# Tuning a minibinder against a PemK/MazF toxin

The target was a PemK/MazF family toxin from a bacterial type II toxin-antitoxin system, and the binder was a helical miniprotein of 65 residues.

Target sequence: MSYKRGDVILVRYPSSDLRTYKKRPALIVQSDDISTGVPQRIVALITSNLSRTGATRVPIQKDSDVGQQMGLLKDSVVVADNLATVVDREVDRKIGACPVMDRVDAALRRALGL

Starting binder: MSEKEKLIENFLREVREILKDPKGKKKAFELMKEFRKEYEKRFGGLEDDPLFYAARLKFIELLNS

Modelled complex:
Amino acid sequence: MSYKRGDVILVRYPSSDLRTYKKRPALIVQSDDISTGVPQRIVALITSNLSRTGATRVPIQKDSDVGQQMGLLKDSVVVADNLATVVDREVDRKIGACPVMDRVDAALRRALGL
Amino acid sequence: MSEKEKLIENFLREVREILKDPKGKKKAFELMKEFRKEYEKRFGGLEDDPLFYAARLKFIELLNS
Repeated sequence: MSYKRGDVILVRYPSSDLRTYKKRPALIVQSDDISTGVPQRIVALITSNLSRTGATRVPIQKDSDVGQQMGLLKDSVVVADNLATVVDREVDRKIGACPVMDRVDAALRRALGL
Repeated sequence: MSEKEKLIENFLREVREILKDPKGKKKAFELMKEFRKEYEKRFGGLEDDPLFYAARLKFIELLNS
């Protein structure tokens, strides 16, 4: 299965006991037009920590039409200033797609000074 | 067919019917919300349930078809 910009994925990361892993949602923001030659992609992290706000944060309610399309289980925030590279083997599955990439794009431009 | 699969199939059937009306998207989102509540009540936590995630992805596919 190939992933595209705007897909919401679950990414595996090790638990604190190093015997299992936990999963967290992330939003693919890498351009579909780029071939880097490596099996990885740029994501914006999604958190359920709602205590901060700002121009680089896009809040999403889990029961809104947007949150349902994104596959979110908790009220969440797309954190455009928290970007990571995820290798393909760390991806657990696609859980949805973001229908408001225009809002994410605005947040990314603010985070990156573009 | 498991009880989870029966509930999912009934939900998706209802979504397909509602989406025959071009104005049905709002009702489909309400059905998804109610389906999630019923599913969680009957089967517990959603985070470790691949059938629930697959149902949601199918719902999204129907919305965009």

In the starting design, the binder's second helix laid Phe29, Met32, Lys33 and Arg36 along the target between Lys62 and Leu73. From the following loop, Leu46 and Glu47 reached target Leu73 and Lys74. The third helix set Tyr53 and Leu57 against the target's strands, with Arg56 beside a target loop and Ile60 on target Gln69.

All structures and binding changes here were computed, and none was confirmed by measurement.

## Trial 1: M32Y and K33H

In the prediction, M32Y with K33H appeared to compromise binding. On the binder's second helix, Met32 had rested against target Gln68 and Lys33 against target Asp63. Rings may fit less easily than these flexible chains, but the variant could not be placed confidently. The starting design stayed.

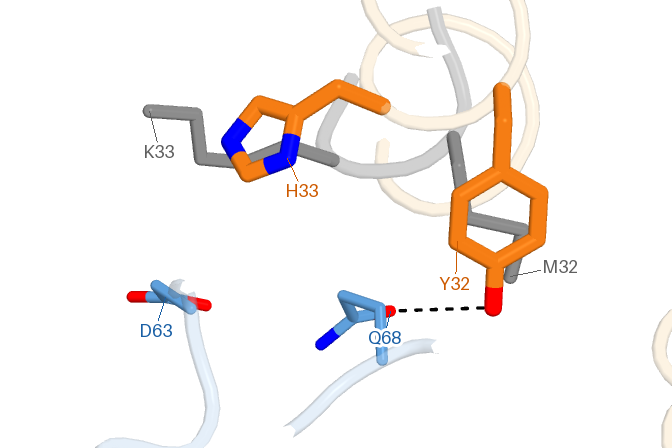
M32Y and K33H near target Asp63 and Gln68, with old side chains in gray, new ones in orange and target residues in blue. Throughout, dashed lines are the polar contacts of just the one model drawn; only those that persist from model to model count as bonds in the text.

## Trial 2: K33F and Y53W

K33F with Y53W: a worse predicted binder. Phenylalanine removed a positive charge beside target Asp63, while tryptophan enlarged a ring that had nestled against target Leu10, Arg93 and Ile95. Either could have hurt, and no reliable model of the complex emerged.

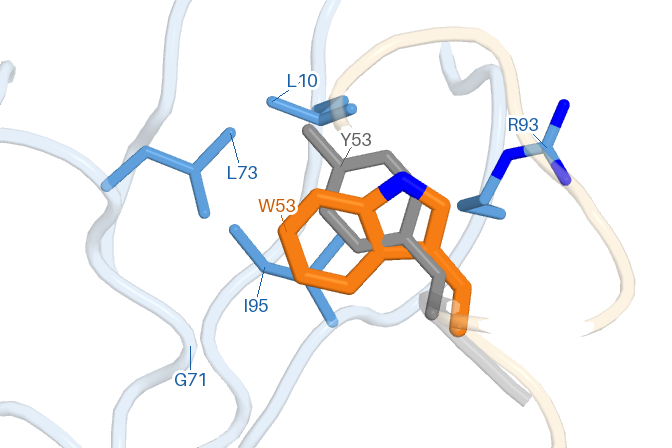
Y53W with target Leu10, Leu73, Arg93 and Ile95.

## Trial 3: F29I, M32Q and R36Y

The F29I, M32Q, R36Y form was predicted to grip the target far less tightly. Binder Phe29 had covered target Asp65, Gln68 and Gln69, Met32 had touched Gln68, and Arg36 had hydrogen-bonded to the backbone of target Leu73. Much of the second helix's contact face changed at once, leaving its placement uncertain.

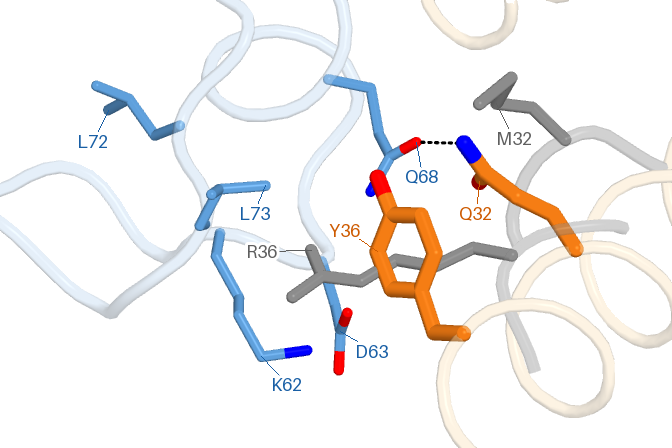
R36Y and M32Q near target Lys62, Gln68 and Leu73.

## Trial 4: R36Q, F52M and R56K

Upon R36Q, F52M and R56K, the complex was expected to form less readily. Binder Arg36 and Arg56 had bonded to the target backbone at Leu73 and Leu72, respectively, while Phe52 grazed Leu73. Glutamine and lysine lack arginine's broad hydrogen-bonding tip, a possible cost, though the new contacts were unresolved.

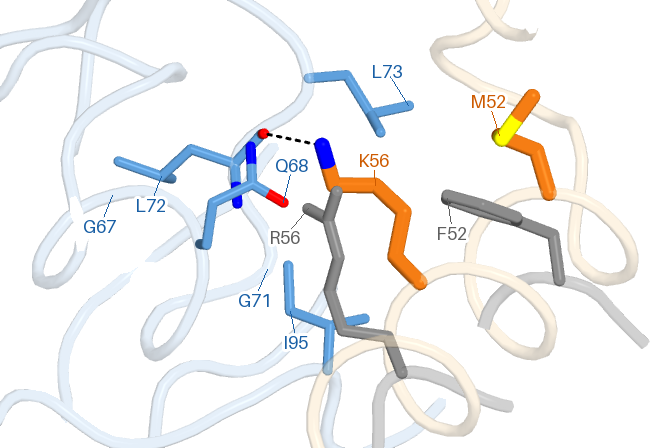
R56K and F52M near target Gly71, Leu72 and Leu73.

## Trial 5: F29Y and K33F

On this prediction, F29Y with K33F would make binding much weaker. The pair added a hydroxyl to the ring lying on target Asp65, Gln68 and Gln69, and removed the charge next to Asp63. With no trustworthy binding arrangement, their effects could not be separated.

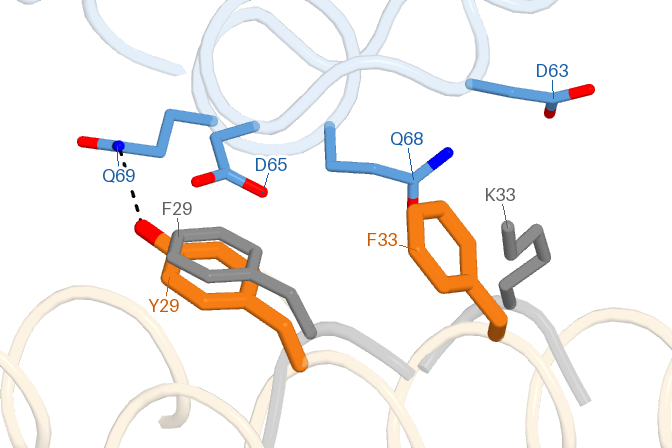
F29Y and K33F near target Asp63, Asp65, Gln68 and Gln69.

## Trial 6: L46F and L63A

The binder bearing L46F and L63A was modelled as engaging the target less tightly than the starting design, still the best design so far. Its loop residue Leu46 had leaned on target Leu73, and Leu63, on the third helix, had brushed Gln69. One side chain grew and the other shrank, and the resulting fit was unclear.

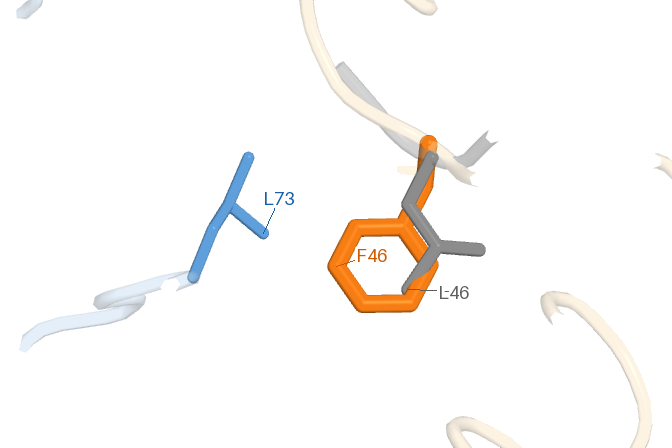
L46F beside target Leu73.

## Trial 7: F59W

By the calculation, F59W appeared to boost binding greatly. Phe59, on the binder's third helix, had made no lasting contact, but Trp59 lay against target Gln68 and Gln69. The larger ring probably bridged a gap, offering a flat face to the glutamines. The backbone hydrogen bond between binder Phe29 and target Gln68 disappeared, while binder Arg56 gained a bond to Gln68's backbone. This became the best design so far.

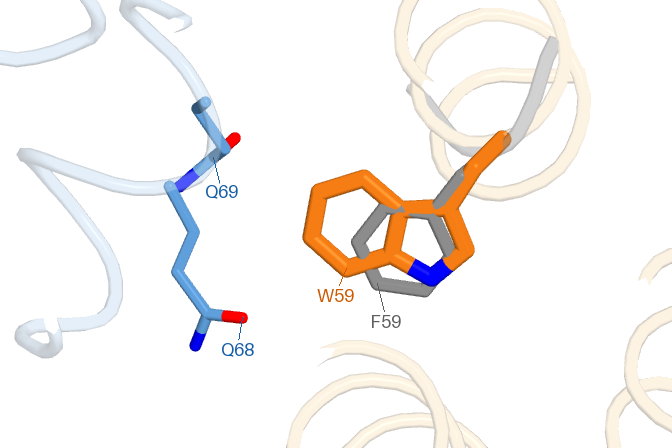
F59W beside target Gln68 and Gln69.

## Trial 8: F52M

F52M: a much worse predicted binder than the Trp59 design. Phe52, on the third helix, had only skimmed target Leu73, and methionine kept no consistent contact. So small a change in contacts does not explain the drop. The ring may have helped support the binder's own shape.

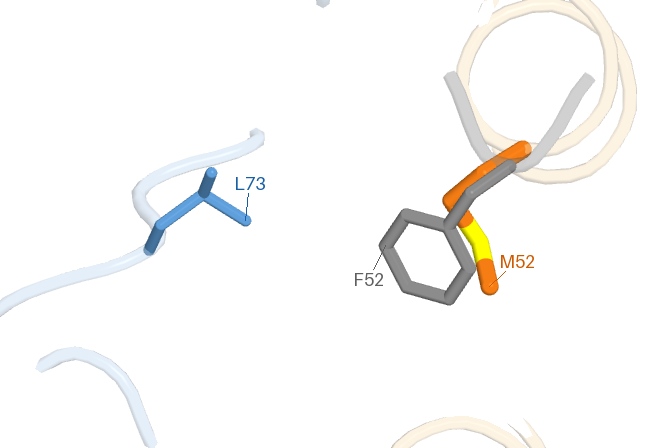
F52M near target Leu73.

## Trial 9: F52Y and L57V

The F52Y, L57V form was computed to hold the target much less tightly. Tyrosine added a polar group to the ring near target Leu73. Valine, shorter and less suited to helices, replaced a leucine resting on target Lys94 and Ile95. No dependable structure showed which mattered.

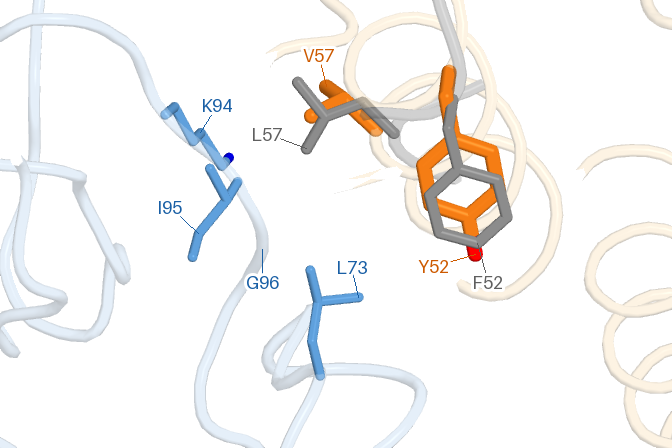
F52Y and L57V near target Leu73, Lys94 and Ile95.

## Trial 10: Y53E and L63F

With Y53E and L63F, the complex was predicted to form far less readily. Binder Tyr53 had covered target Leu10, Arg93 and Ile95, and Leu63 now sat against Gln69. Glutamate might pair with the arginine but would cover the hydrophobic residues poorly, and phenylalanine might crowd Gln69. The docking was too uncertain to check either idea.

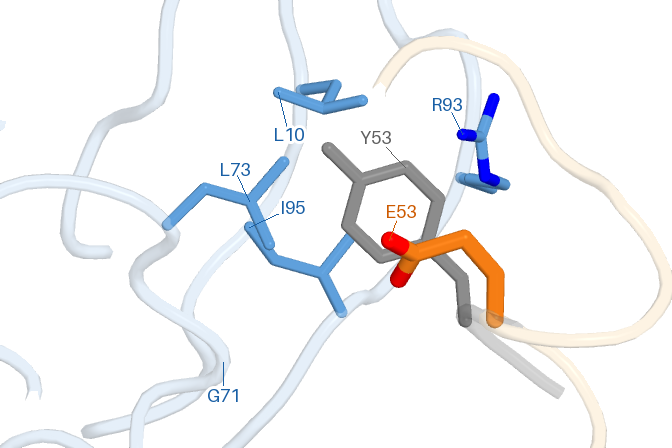
Y53E with target Leu10, Arg93 and Ile95.

## Trial 11: F29Y, E47L and R56W

On this prediction, F29Y, E47L and R56W would weaken binding sharply. Binder Phe29 had touched target Asp65 and Gln69, and Glu47 had lightly contacted Leu73 and Lys74. Arg56 had bonded to the backbones of target Gln68 and Leu72, a role tryptophan would struggle to fill. The variant found no convincing position, and the Trp59 design stayed.

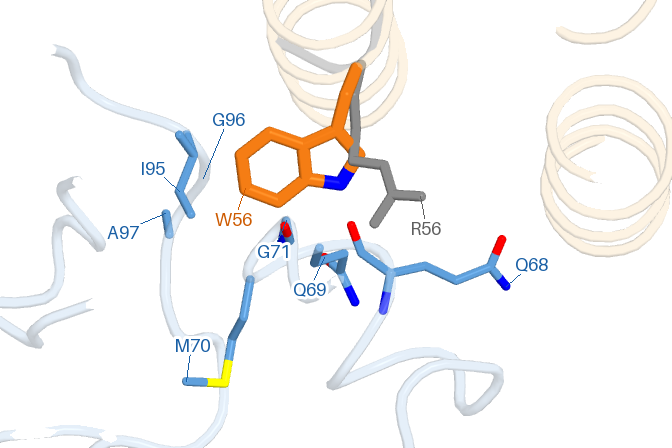
R56W near target Gln68, Gln69 and Gly71, with the variant laid onto the earlier design's pose.

## Trial 12: K41R and I60L

The binder bearing K41R and I60L was predicted to engage the target far more tightly than the best design so far. Position 41, on the second helix, made no stable contact before or after. Leu60 touched target Gln69 and Gly96, as isoleucine had, and binder Arg56 moved a hydrogen bond from the backbone of target Gln68 to that of Gly71.

These contacts hardly explain the size of the gain. Leucine favors helices and may have seated better, but neither substitution was tried alone. Both were carried forward.

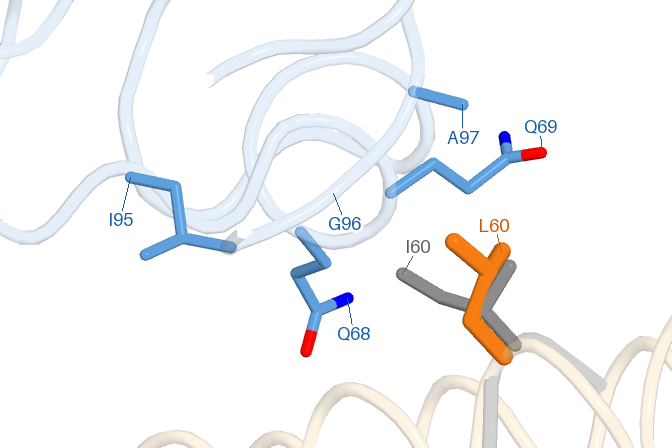
I60L with target Gln69, Ile95 and Gly96.

## Trial 13: R36W, R56N and L57V

In the model, R36W, R56N and L57V appeared to compromise binding severely. Binder Arg36 had bonded to the target backbone at Leu72 and Leu73, and Arg56 at Gly71 and Leu72. The variant gave up both long hydrogen-bond donors and shortened the side chain on target Lys94 and Ile95. Its own contacts could not be established.

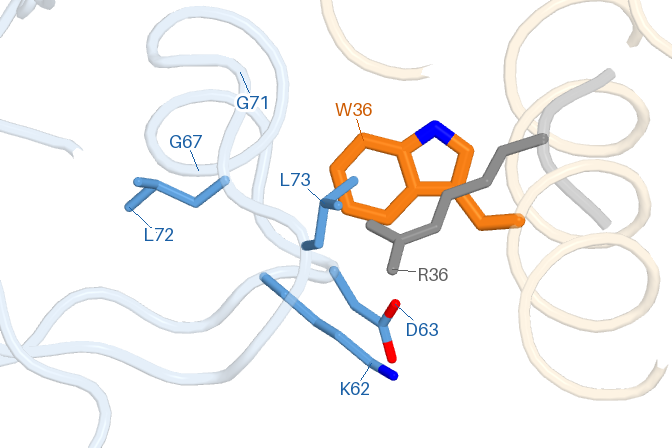
R36W near target Lys62, Leu72 and Leu73.

## Trial 14: A54D

A54D: essentially no change in predicted binding. Ala54, on the third helix, had no regular target partner, whereas aspartate formed a salt bridge with target Arg93. The attraction may only have repaid the cost of drawing charged groups away from water. The best design so far kept alanine.

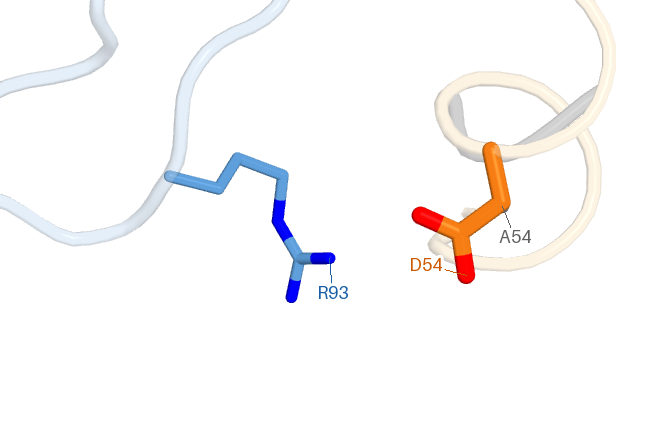
A54D beside target Arg93.

## Trial 15: R36K, L46E and Y53Q

The R36K, L46E, Y53Q form was expected to grip the target far more weakly. All three original binder residues had touched target Leu73, with Tyr53 also covering Leu10, Arg93 and Ile95. Polar replacements at 46 and 53 plausibly left hydrophobic surface poorly matched, and lysine may not reproduce Arg36's backbone bonds. No firm placement was obtained.

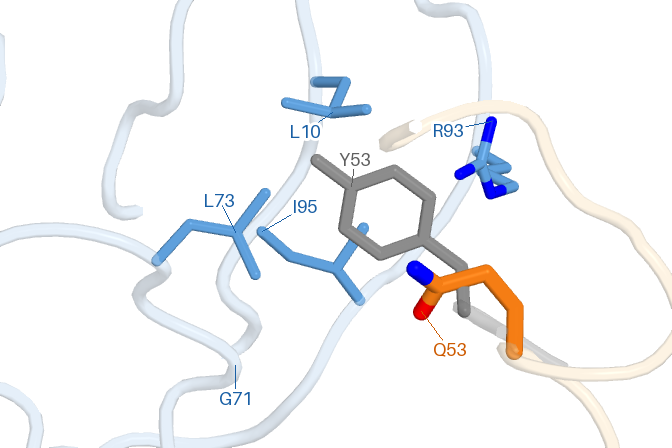
Y53Q with target Leu10, Leu73, Arg93 and Ile95.

## Trial 16: L31A, M32N and A54D

Upon L31A, M32N and A54D, the complex was predicted to form more readily. Binder position 31 had no sustained contact either way. Asn32 hydrogen-bonded to target Gln68, where methionine had only rested, and Asp54 again paired with target Arg93.

Elsewhere, binder Phe29 settled against Gln68 and Lys33 against Asp63. Lys33 lost a backbone hydrogen bond with Gln68, and Arg56 lost its contacts with target Gly71. Since A54D alone had been neutral, the gain probably needed one or both of the other substitutions. All three were kept.

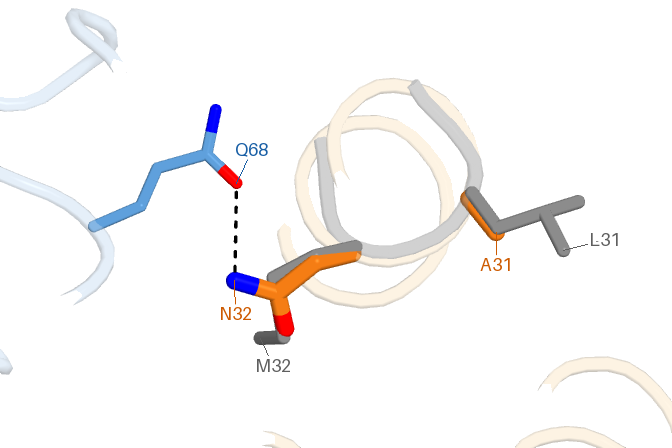
M32N and L31A near target Gln68.

## What this target wants

The best design overall carried L31A, M32N, K41R, A54D, F59W and I60L. It was predicted to bind far better than the start, with a confidently modelled interface.

Final binder: MSEKEKLIENFLREVREILKDPKGKKKAFEANKEFRKEYERRFGGLEDDPLFYDARLKWLELLNS

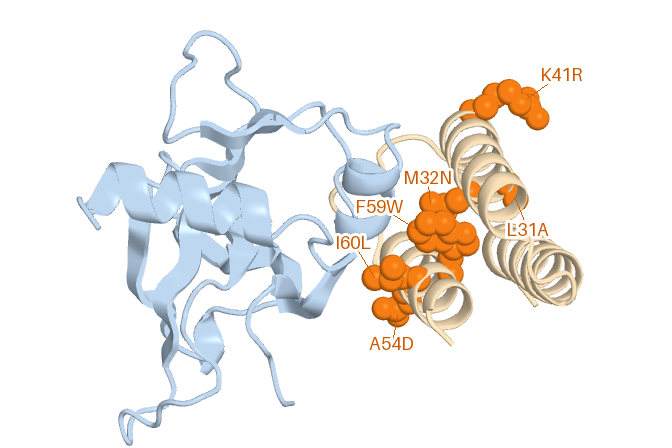
The final complex, with the target in pale blue, the binder in pale orange and the changed side chains as orange spheres.

The predictions favor surrounding target Gln68 and Gln69. Tryptophan at binder position 59 was the clearest single gain, joined there by Phe29, Leu60, Leu63 and a small polar Asn32.

They also favor hydrophobic and aromatic cover on target Leu73 and the neighboring strands, supplied by binder Leu46, Phe52, Tyr53 and Leu57. Among charged residues, the final binder used Arg36 to reach the backbone of target Leu73, Lys33 beside Asp63 and Glu47 opposite Lys74. Its Asp54 salt bridge brought no predicted gain alone.

The clearest thing to avoid is methionine in place of Phe52. Variants with rings at 33, polar residues at 53, valine at 57, or replacements for Phe29, Arg36, Leu46 or Arg56 also fared worse in the predictions. Those substitutions always came with others, so each is only a suspect.